# Shaping a minibinder against ribosomal protein mL53

The surface of the target that the binder covers consists of a loop, a short stretch of helix and the edges of neighboring strands. It is largely nonpolar, with charged side chains at its margins. The target is large ribosomal subunit protein mL53 from flowering plants (Mesangiospermae), and the binder is a helical protein of 88 residues. All structures and binding outcomes here come from computational prediction, and none is an experimental measurement.

Target sequence: MLKFLSKVKIEFNALDPRTAACMEFLAQCNARTAKESNPSCQLLVKRRTDSFPPQISVTFVNGVEEVFDATSTPAQTIRKMILEKGQQLETEQMFREAGEKWPVIIPEEELRQSFPGTKPRKAEEKKQ

Starting binder sequence: NNYKKMKKKTLKLIKERLKLMRDEAKYKAYPGATAIYATLAKELGILLLEDEYEDYEDEFDAMLEEDDIDVIYNRAMAILDKVEAELN

In silico complex, binder last:
């Protein structure tokens, strides 16, 4: 599950009767096999005391974010959705990289907007 | 004072929740039920104990390695009973 993700945020009030999916998902994320599949995935647990509904948010390794309502969606369903999305994003990346090979495009403009590669200092003119 | 009254109410709710969830997990007997129950117990302990949770953290973390849901329940209830005694 975690191999496609760079971040998981699980947000709940532990006394909320609707927390079952969050508890199951958290237990799965803490399992040794999950941690071994992606040790660099960040797990954030946000513990609340208000009525905010249980929520699971994920960030895929390509930066895409998804938010899941954990009040009624089983953790197994959320896991399947993550796996399907992750495989889709991986496939899209492979096609994009294949399309990039020829011609090679070097995006010089992806540098900062500080045109013209400028002097970092504004030299102060001497004044009188 | 109001802090102690609120904490006693929260403690009662947590005990009831742990009892209900133990019975449900044993009845359904689904894979991973023990790990899920221990995770819930830890999160309820964090909510109840706030700054004091650190004093019990090793006990809650040991529950995550337990294979028997009744052992987890008994250990969690023992912690709750200690906390309840301190409030009285």
């Amino acid at each position: 599950m975690l191999k496609f993700l760079s971040k998981v945020k699980i947000e709940f009030n532990a006394l909320d009767p609707r927390t079952a999916a969050c508890m199951e998902f958290l237990a799965q994320c803490n399992a040794r096999t999950a941690k071994e599949s992606n040790p660099s995935c960040q797990l954030l647990v946000k513990r609340r005391t208000d009525s905010f509904p249980p929520q699971i948010s994920v960030t895929f390794v390509n930066g895409v974010e998804e938010v899941f309502d954990a009040t009624s969606t089983p953790a197994q369903t959320i896991r399947k959705m993550i796996l399907e999305k992750g495989q889709q994003l991986e496939t899209e990346q492979m096609f994009r990289e294949a399309g990039e090979k020829w011609p090679v495009i070097i995006p010089e403009e992806e540098l900062r907007q500080s045109f013209p590669g400028t002097k970092p200092r504004k030299a102060e003119e001497k004044k009188q | 004072n109001n802090y102690k009254k609120m904490k006693k109410k929260t403690l009662k709710l947590i005990k009831e929740r742990l009892k209900l969830m133990r019975d449900e997990a044993k009845y359904k007997a689904y894979p991973g039920a023990t790990a899920i129950y221990a995770t819930l117990a830890k999160e309820l302990g964090i909510l109840l104990l706030e700054d004091e949770y650190e004093d019990y953290e090793d006990e809650f973390d040991a529950m995550l390695e337990e294979d028997d849901i009744d052992v987890i329940y008994n250990r969690a209830m023992a912690i709750l009973d200690k906390v309840e005694a301190e409030l009285n």

The target's loop supplies A14, L15, D16 and P17, its helix T19, A20, M23, E24, L26 and A27, and its strands F12 and R47. At the start, the binder's first helix reaches the loop through R17. Its second helix lays I36, T39 and L40 against the target helix, E43 and I46 against R47, and L44 and L47 against the loop. Every substitution below is in the binder, and each mutant is made from, and compared with, the best design so far.

## The second helix and the face it covers

The first mutant combines K28→Y and I36→G, and is predicted to improve binding. Position 28, in the first helix, makes no lasting contact with the target as either residue. I36 rests against the target's M23 and E24, whereas glycine only grazes these and A27. Removing a branched side chain may let the two helices sit together more comfortably, although the tyrosine could also contribute. Both substitutions are carried forward.

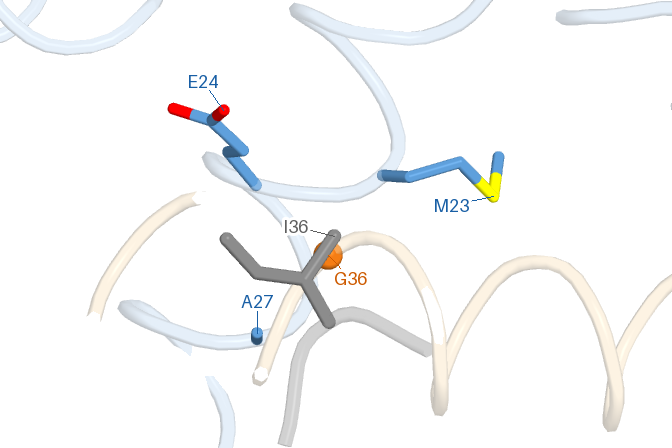
I36→G beside target M23, E24 and A27, with the old side chain in gray, the new one in orange and the target's residues in blue. These views use one predicted model apiece and draw its polar contacts as dashes; a bond that most other predictions lack is treated as absent in the text.

With P31→R and L44→A, predicted affinity is essentially unchanged. Position 31, at the start of the second helix, stays clear of the target. L44 covers the target's A14 and L15, while alanine just brushes A14. Binder L13 gains contact with L15, perhaps compensating, and binder E43 loses its packing against R47. A full leucine seems dispensable at 44, but neither substitution is kept.

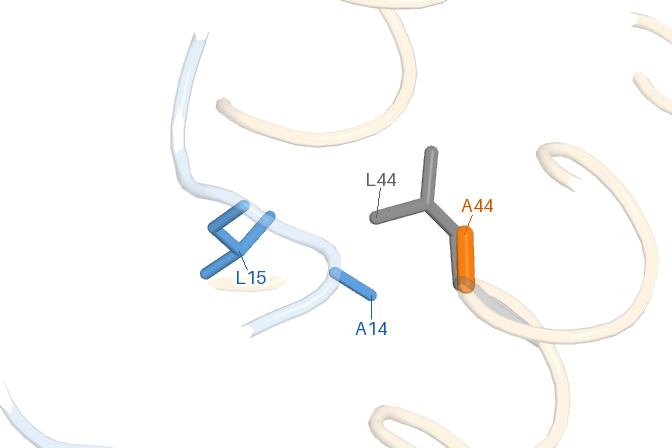
L44→A beside target A14 and L15.

M21→L, T39→A and E43→A together are predicted to impair binding severely, and no reliable complex emerges. Binder M21 has no regular partner at this stage, but T39 lies against the target's M23 and L26. E43 lies across target F12, M23, L26 and R47, and forms a salt bridge with R47. Glutamate suits such a boundary because its methylenes can touch nonpolar groups while its carboxylate meets the arginine. Alanine cannot do both jobs, though the loss of T39 may matter too.

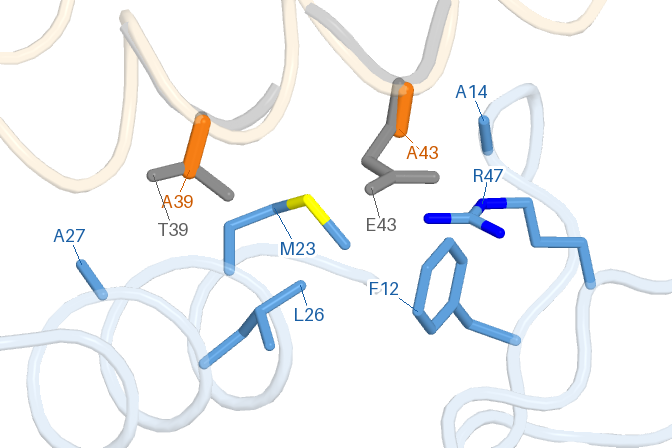
E43→A and T39→A laid onto the earlier design's pose, near target F12, M23, L26 and R47.

Predicted affinity falls sharply with G36→I, L40→F and E43→V. The binder can no longer be placed with confidence, so only the old contacts guide interpretation. Isoleucine restores bulk near the target's M23 and E24, phenylalanine enlarges a side chain already touching M23, and valine removes the charge that pairs with R47. Crowding and the lost salt bridge are both plausible causes.

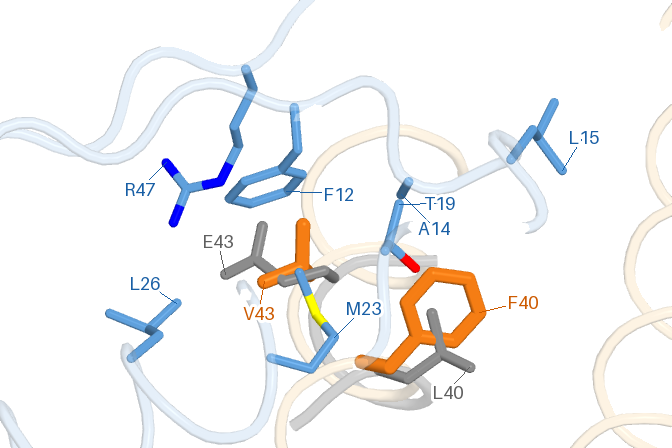
E43→V and L40→F laid onto the earlier design's pose, near target F12, T19, M23 and R47.

The next mutant carries L40→Y and L44→F, and its predicted affinity is lower. Where leucine 40 touches the target's M23, tyrosine also reaches T19 and A20, hydrogen bonding to T19 and to the A20 backbone. F44 keeps the contacts with A14 and L15, but binder R17 loses touch with target P17. The rings may be too bulky for the first helix to keep its fit. Additional contacts do not guarantee a better design.

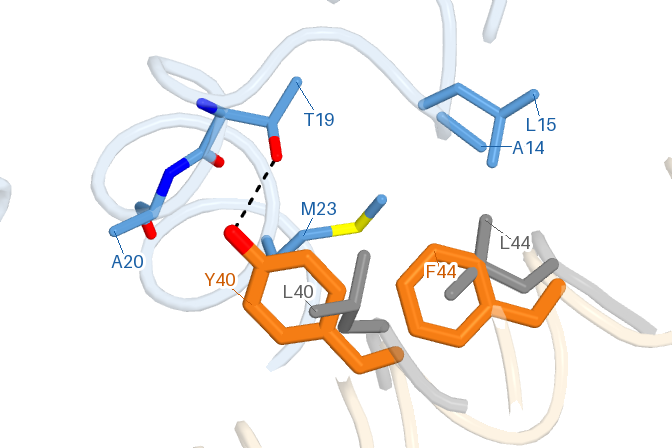
L40→Y and L44→F against target A14, L15, T19, A20 and M23.

Pairing E43→L with I46→L causes a large decrease in predicted affinity and leaves the binding mode unresolved. Both original residues lean on the target's R47. Exchanging isoleucine for leucine preserves nonpolar character, whereas leucine at 43 offers the arginine no countercharge. That makes position 43 the likelier cause, although the pair does not isolate it.

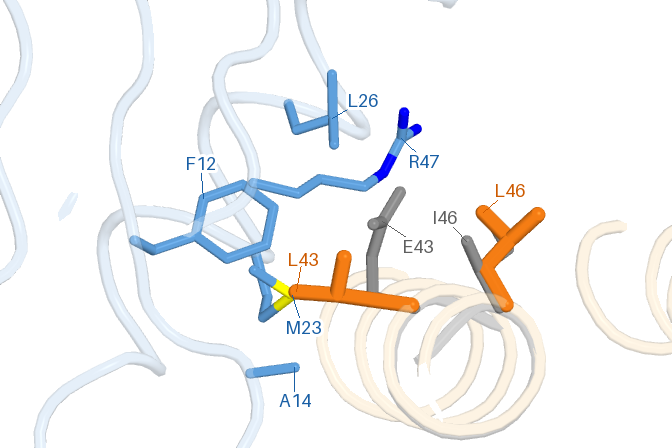
E43→L and I46→L laid onto the earlier design's pose, near target F12, M23, L26 and R47.

Y30→E with L40→N is predicted to impair binding greatly. Y30, in the loop between the binder's first two helices, hydrogen bonds to the target's E24, and glutamate puts a negative charge beside that acid. N40 still touches target M23, but sets a polar amide against a nonpolar side chain. The binder settles in a different position, and either mismatch could be responsible.

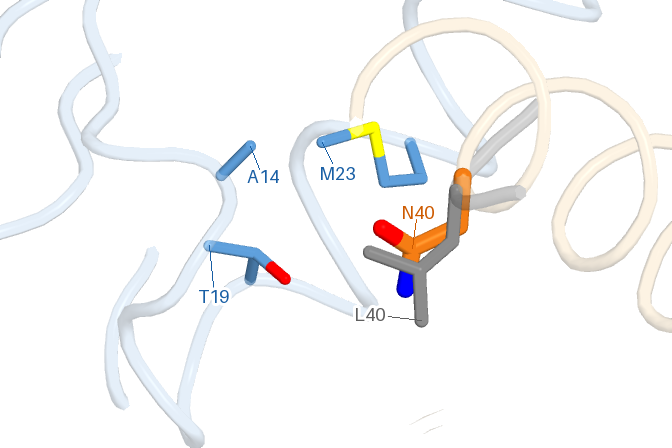
L40→N beside target A14, T19 and M23.

For A35→V plus E43→D, predicted affinity is far lower, with no dependable docking arrangement. Binder A35 only skims the target's A27, so valine adds branching near the target helix. Aspartate keeps the charge of E43 but is one methylene shorter, which may compromise both its reach to R47 and its cover of F12 and M23. Charge alone may be insufficient, with the caveat that valine could be harmful itself.

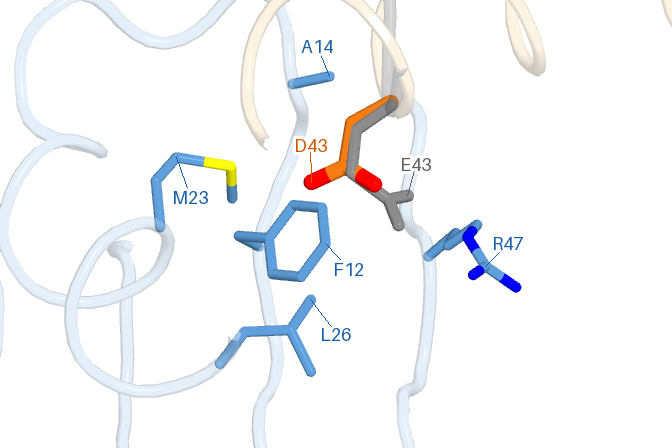
E43→D laid onto the earlier design's pose, near target F12, M23, L26 and R47.

## The target loop and the neighboring arginine

Combining R17→I with E43→L also brings a steep drop in predicted affinity, and the complex is too uncertain to inspect. In the best design so far, binder R17 hydrogen bonds to the backbone of target L15 and rests on P17. An isoleucine side chain cannot make that bond, and leucine cannot form the salt bridge to R47. The mutant thus removes polar attachments from both helices.

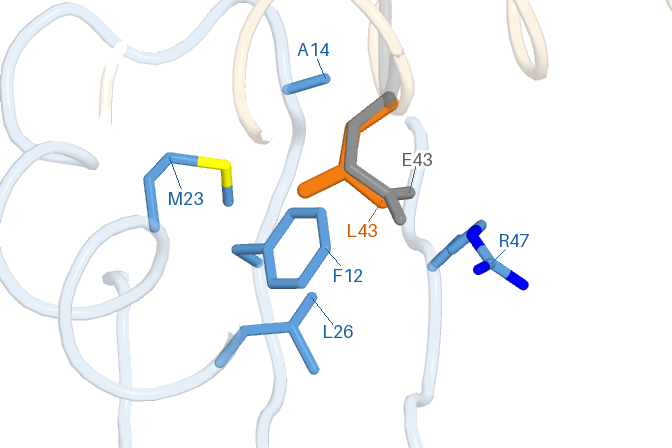
E43→L laid onto the earlier design's pose, near target F12, A14, M23 and R47.

L13→D and R17→N are predicted to improve binding. Binder L13 makes only glancing contact with the target's L15, whereas D13 sits against it. N17 preserves the hydrogen bond to the L15 backbone and now lies against L15 in place of P17, which binder M21 takes up. E43 loses its packing against target R47 but retains the salt bridge. The shorter side chains may let the first helix fit the loop more closely, and both are carried forward.

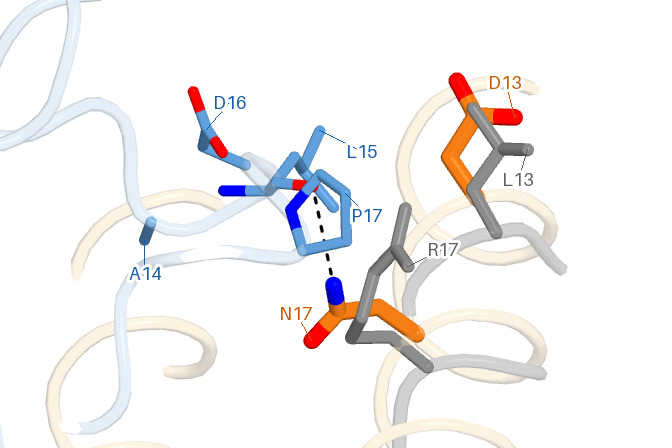
R17→N and L13→D along the target loop of A14, L15, D16 and P17.

With Y30→I and E43→K, predicted affinity decreases drastically and no trustworthy placement is found. Isoleucine gives up the tyrosine's hydrogen bond to target E24. Lysine has methylenes that could cover the target's F12 and M23, but it brings a positive charge toward R47. Turning a salt bridge into a repulsion is the more likely explanation.

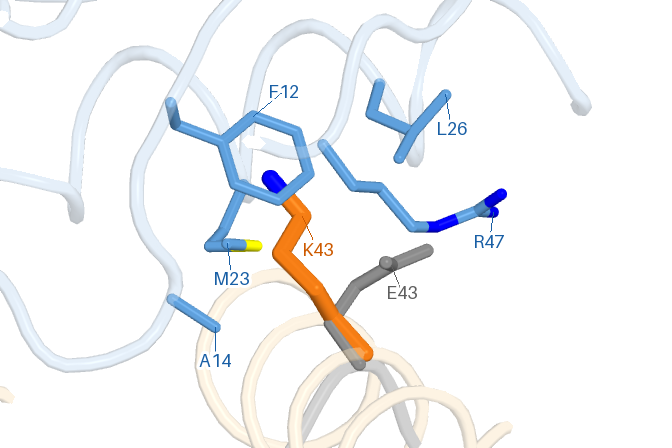
E43→K laid onto the earlier design's pose, near target F12, M23 and R47.

The mutant with I14→D and M21→K has a much lower predicted affinity, again without a well-defined complex. Binder I14 lies against the target's L15, and M21 against P17. Both substitutions put a charge where a nonpolar side chain meets a nonpolar partner, and shedding water from charged groups is costly. Aspartate is accepted at position 13, so the precise position along this helix may matter.

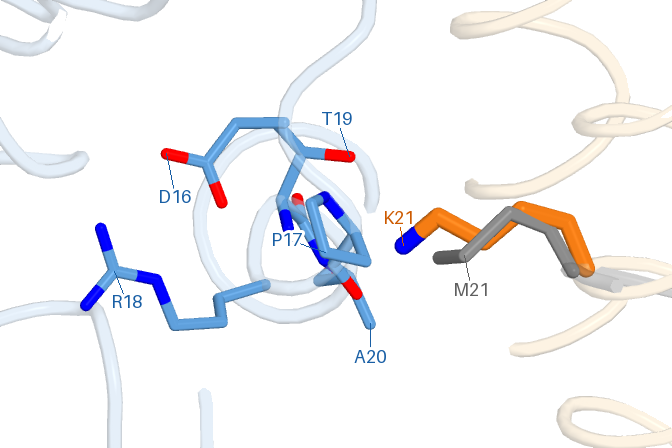
M21→K laid onto the earlier design's pose, near target D16, P17, R18, T19 and A20.

## The rim of the interface

E24→Q and P31→R leave predicted affinity about the same. The binder's E24 just reaches the target's P17, and glutamine does likewise. Binder P31 now has faint contacts with target E24 and Q76, which arginine does not maintain. These marginal contacts appear to contribute little, and the best design so far stands.

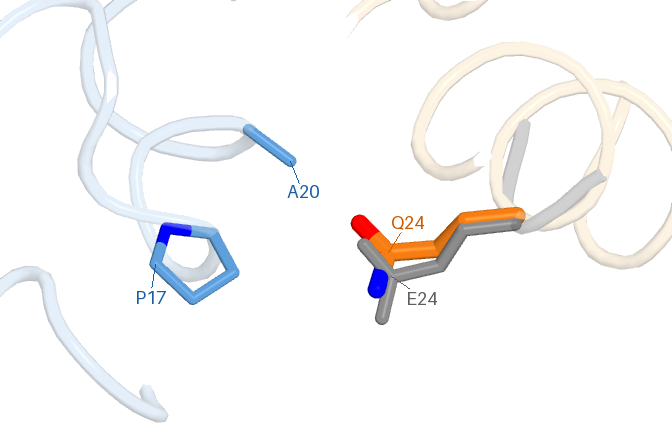
Binder E24→Q near target P17 and A20.

Predicted affinity decreases with E16→Q, E24→Q and L48→V. Binder positions 16 and 48 have no persistent target contact before or after, and position 24 loses its light touch on P17. Elsewhere, D13 and N17 lose their hold on target L15, including the backbone hydrogen bond. Since E24→Q is tolerated in the preceding mutant, an indirect effect of the other substitutions is plausible, but the contacts do not show how it arises.

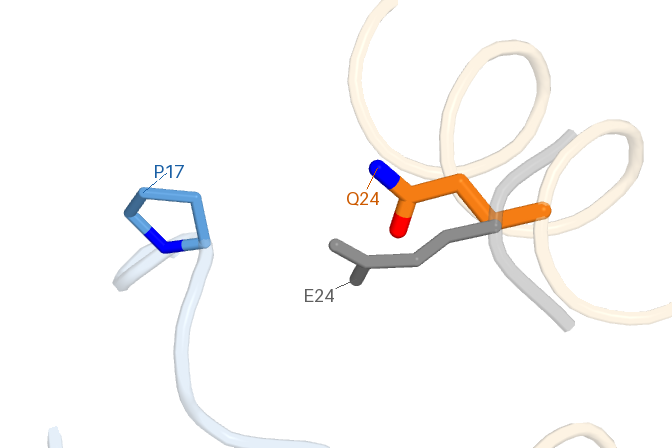
Binder E24→Q near target P17.

Combining E24→Q, P31→R and A35→G makes no appreciable difference to predicted affinity. Binder Q24 still skims target P17, and R31 remains out of contact. Alanine 35 grazes the target's A27, while glycine grazes both A27 and E24. The methyl group seems unnecessary, and these substitutions are not retained.

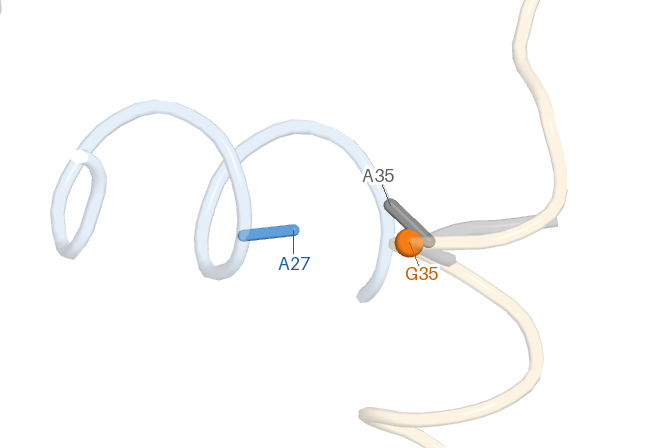
A35→G beside target A27.

Predicted affinity also holds roughly steady with T10→K and P31→S. Neither threonine nor lysine at binder position 10 engages the target, and serine drops the proline's faint contacts with target E24 and Q76. Position 31 appears permissive, and the best design so far is unchanged.

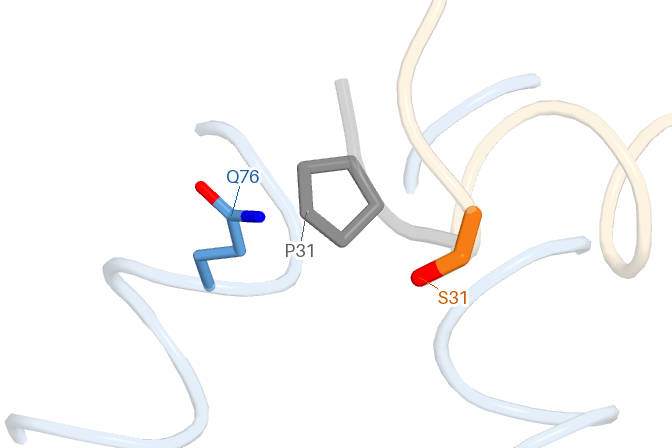
P31→S near target Q76.

G36→F with I46→Q is predicted to impair binding heavily, and the binder has no convincing position on the target. Glycine 36 sits close to the target's M23 and E24, where a phenyl ring may not fit. Glutamine replaces the nonpolar isoleucine that supports target R47. Crowding at 36 would agree with the earlier gain accompanying glycine, but either substitution could cause the loss.

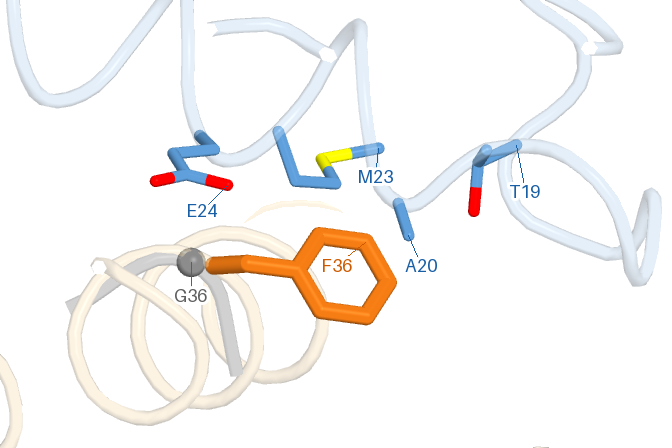
G36→F laid onto the earlier design's pose, near target T19, A20, M23 and E24.

With Y30→S, A62→E and R75→M, predicted affinity is higher. Serine gives up the tyrosine's hydrogen bond and packing with target E24. Positions 62 and 75, in the binder's third and fourth helices, stay away from the target throughout. Binder M21 gains contact with target A20, perhaps through a small adjustment of the fit, but the contacts do not reveal which substitution helps. All three are kept.

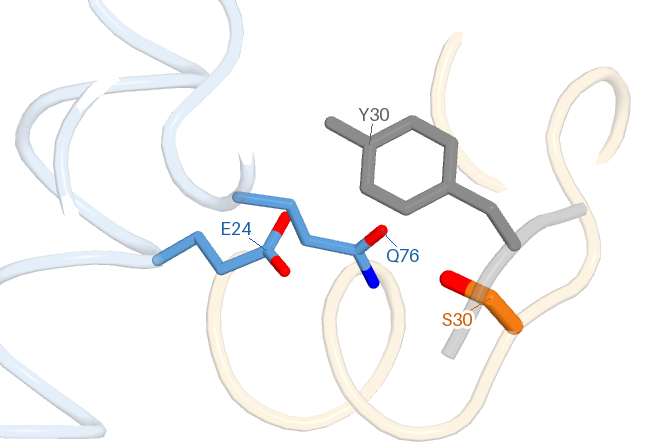
Y30→S near target E24 and Q76.

## The interface as a whole

This last mutant is the best design overall, with a confidently modelled interface and a predicted affinity far higher than that of the starting design. It carries L13→D, R17→N, K28→Y, Y30→S, I36→G, A62→E and R75→M.

Final binder sequence: NNYKKMKKKTLKDIKENLKLMRDEAKYYASPGATAGYATLAKELGILLLEDEYEDYEDEFDEMLEEDDIDVIYNMAMAILDKVEAELN

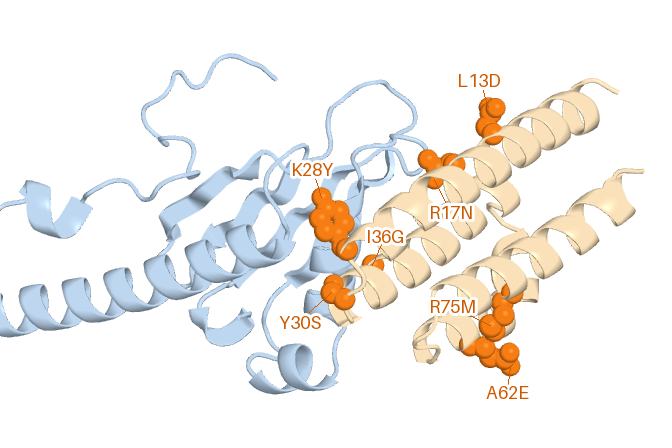
The final complex, with the target in pale blue, the binder in pale orange and the side chains that differ from the start as orange spheres.

The predictions most consistently favor glutamate at binder position 43, long enough to cover target F12 and M23 while pairing with R47. Every mutant that replaces it fares far worse, although each contains other substitutions too. Around it, they favor retaining T39 against M23 and L26, a medium-sized nonpolar L40 against M23, and I46 beside R47. Binder L44 and L47 cover the target loop, with alanine tolerated at 44.

Along that loop, the predictions favor D13 together with N17, which hydrogen bonds to the target's L15 backbone, while nonpolar I14 is retained and M21 covers P17 and A20. Near the target's E24, the preferred design has small residues at binder positions 30 and 36, and position 31 is flexible in its requirements.

The changes to avoid, as far as these combined substitutions can tell, are removing, shortening or reversing the acid at 43, introducing aromatic bulk at 36 or at 40 and 44 together, charging 14 and 21, and making 40 polar while placing an acid beside the target's E24.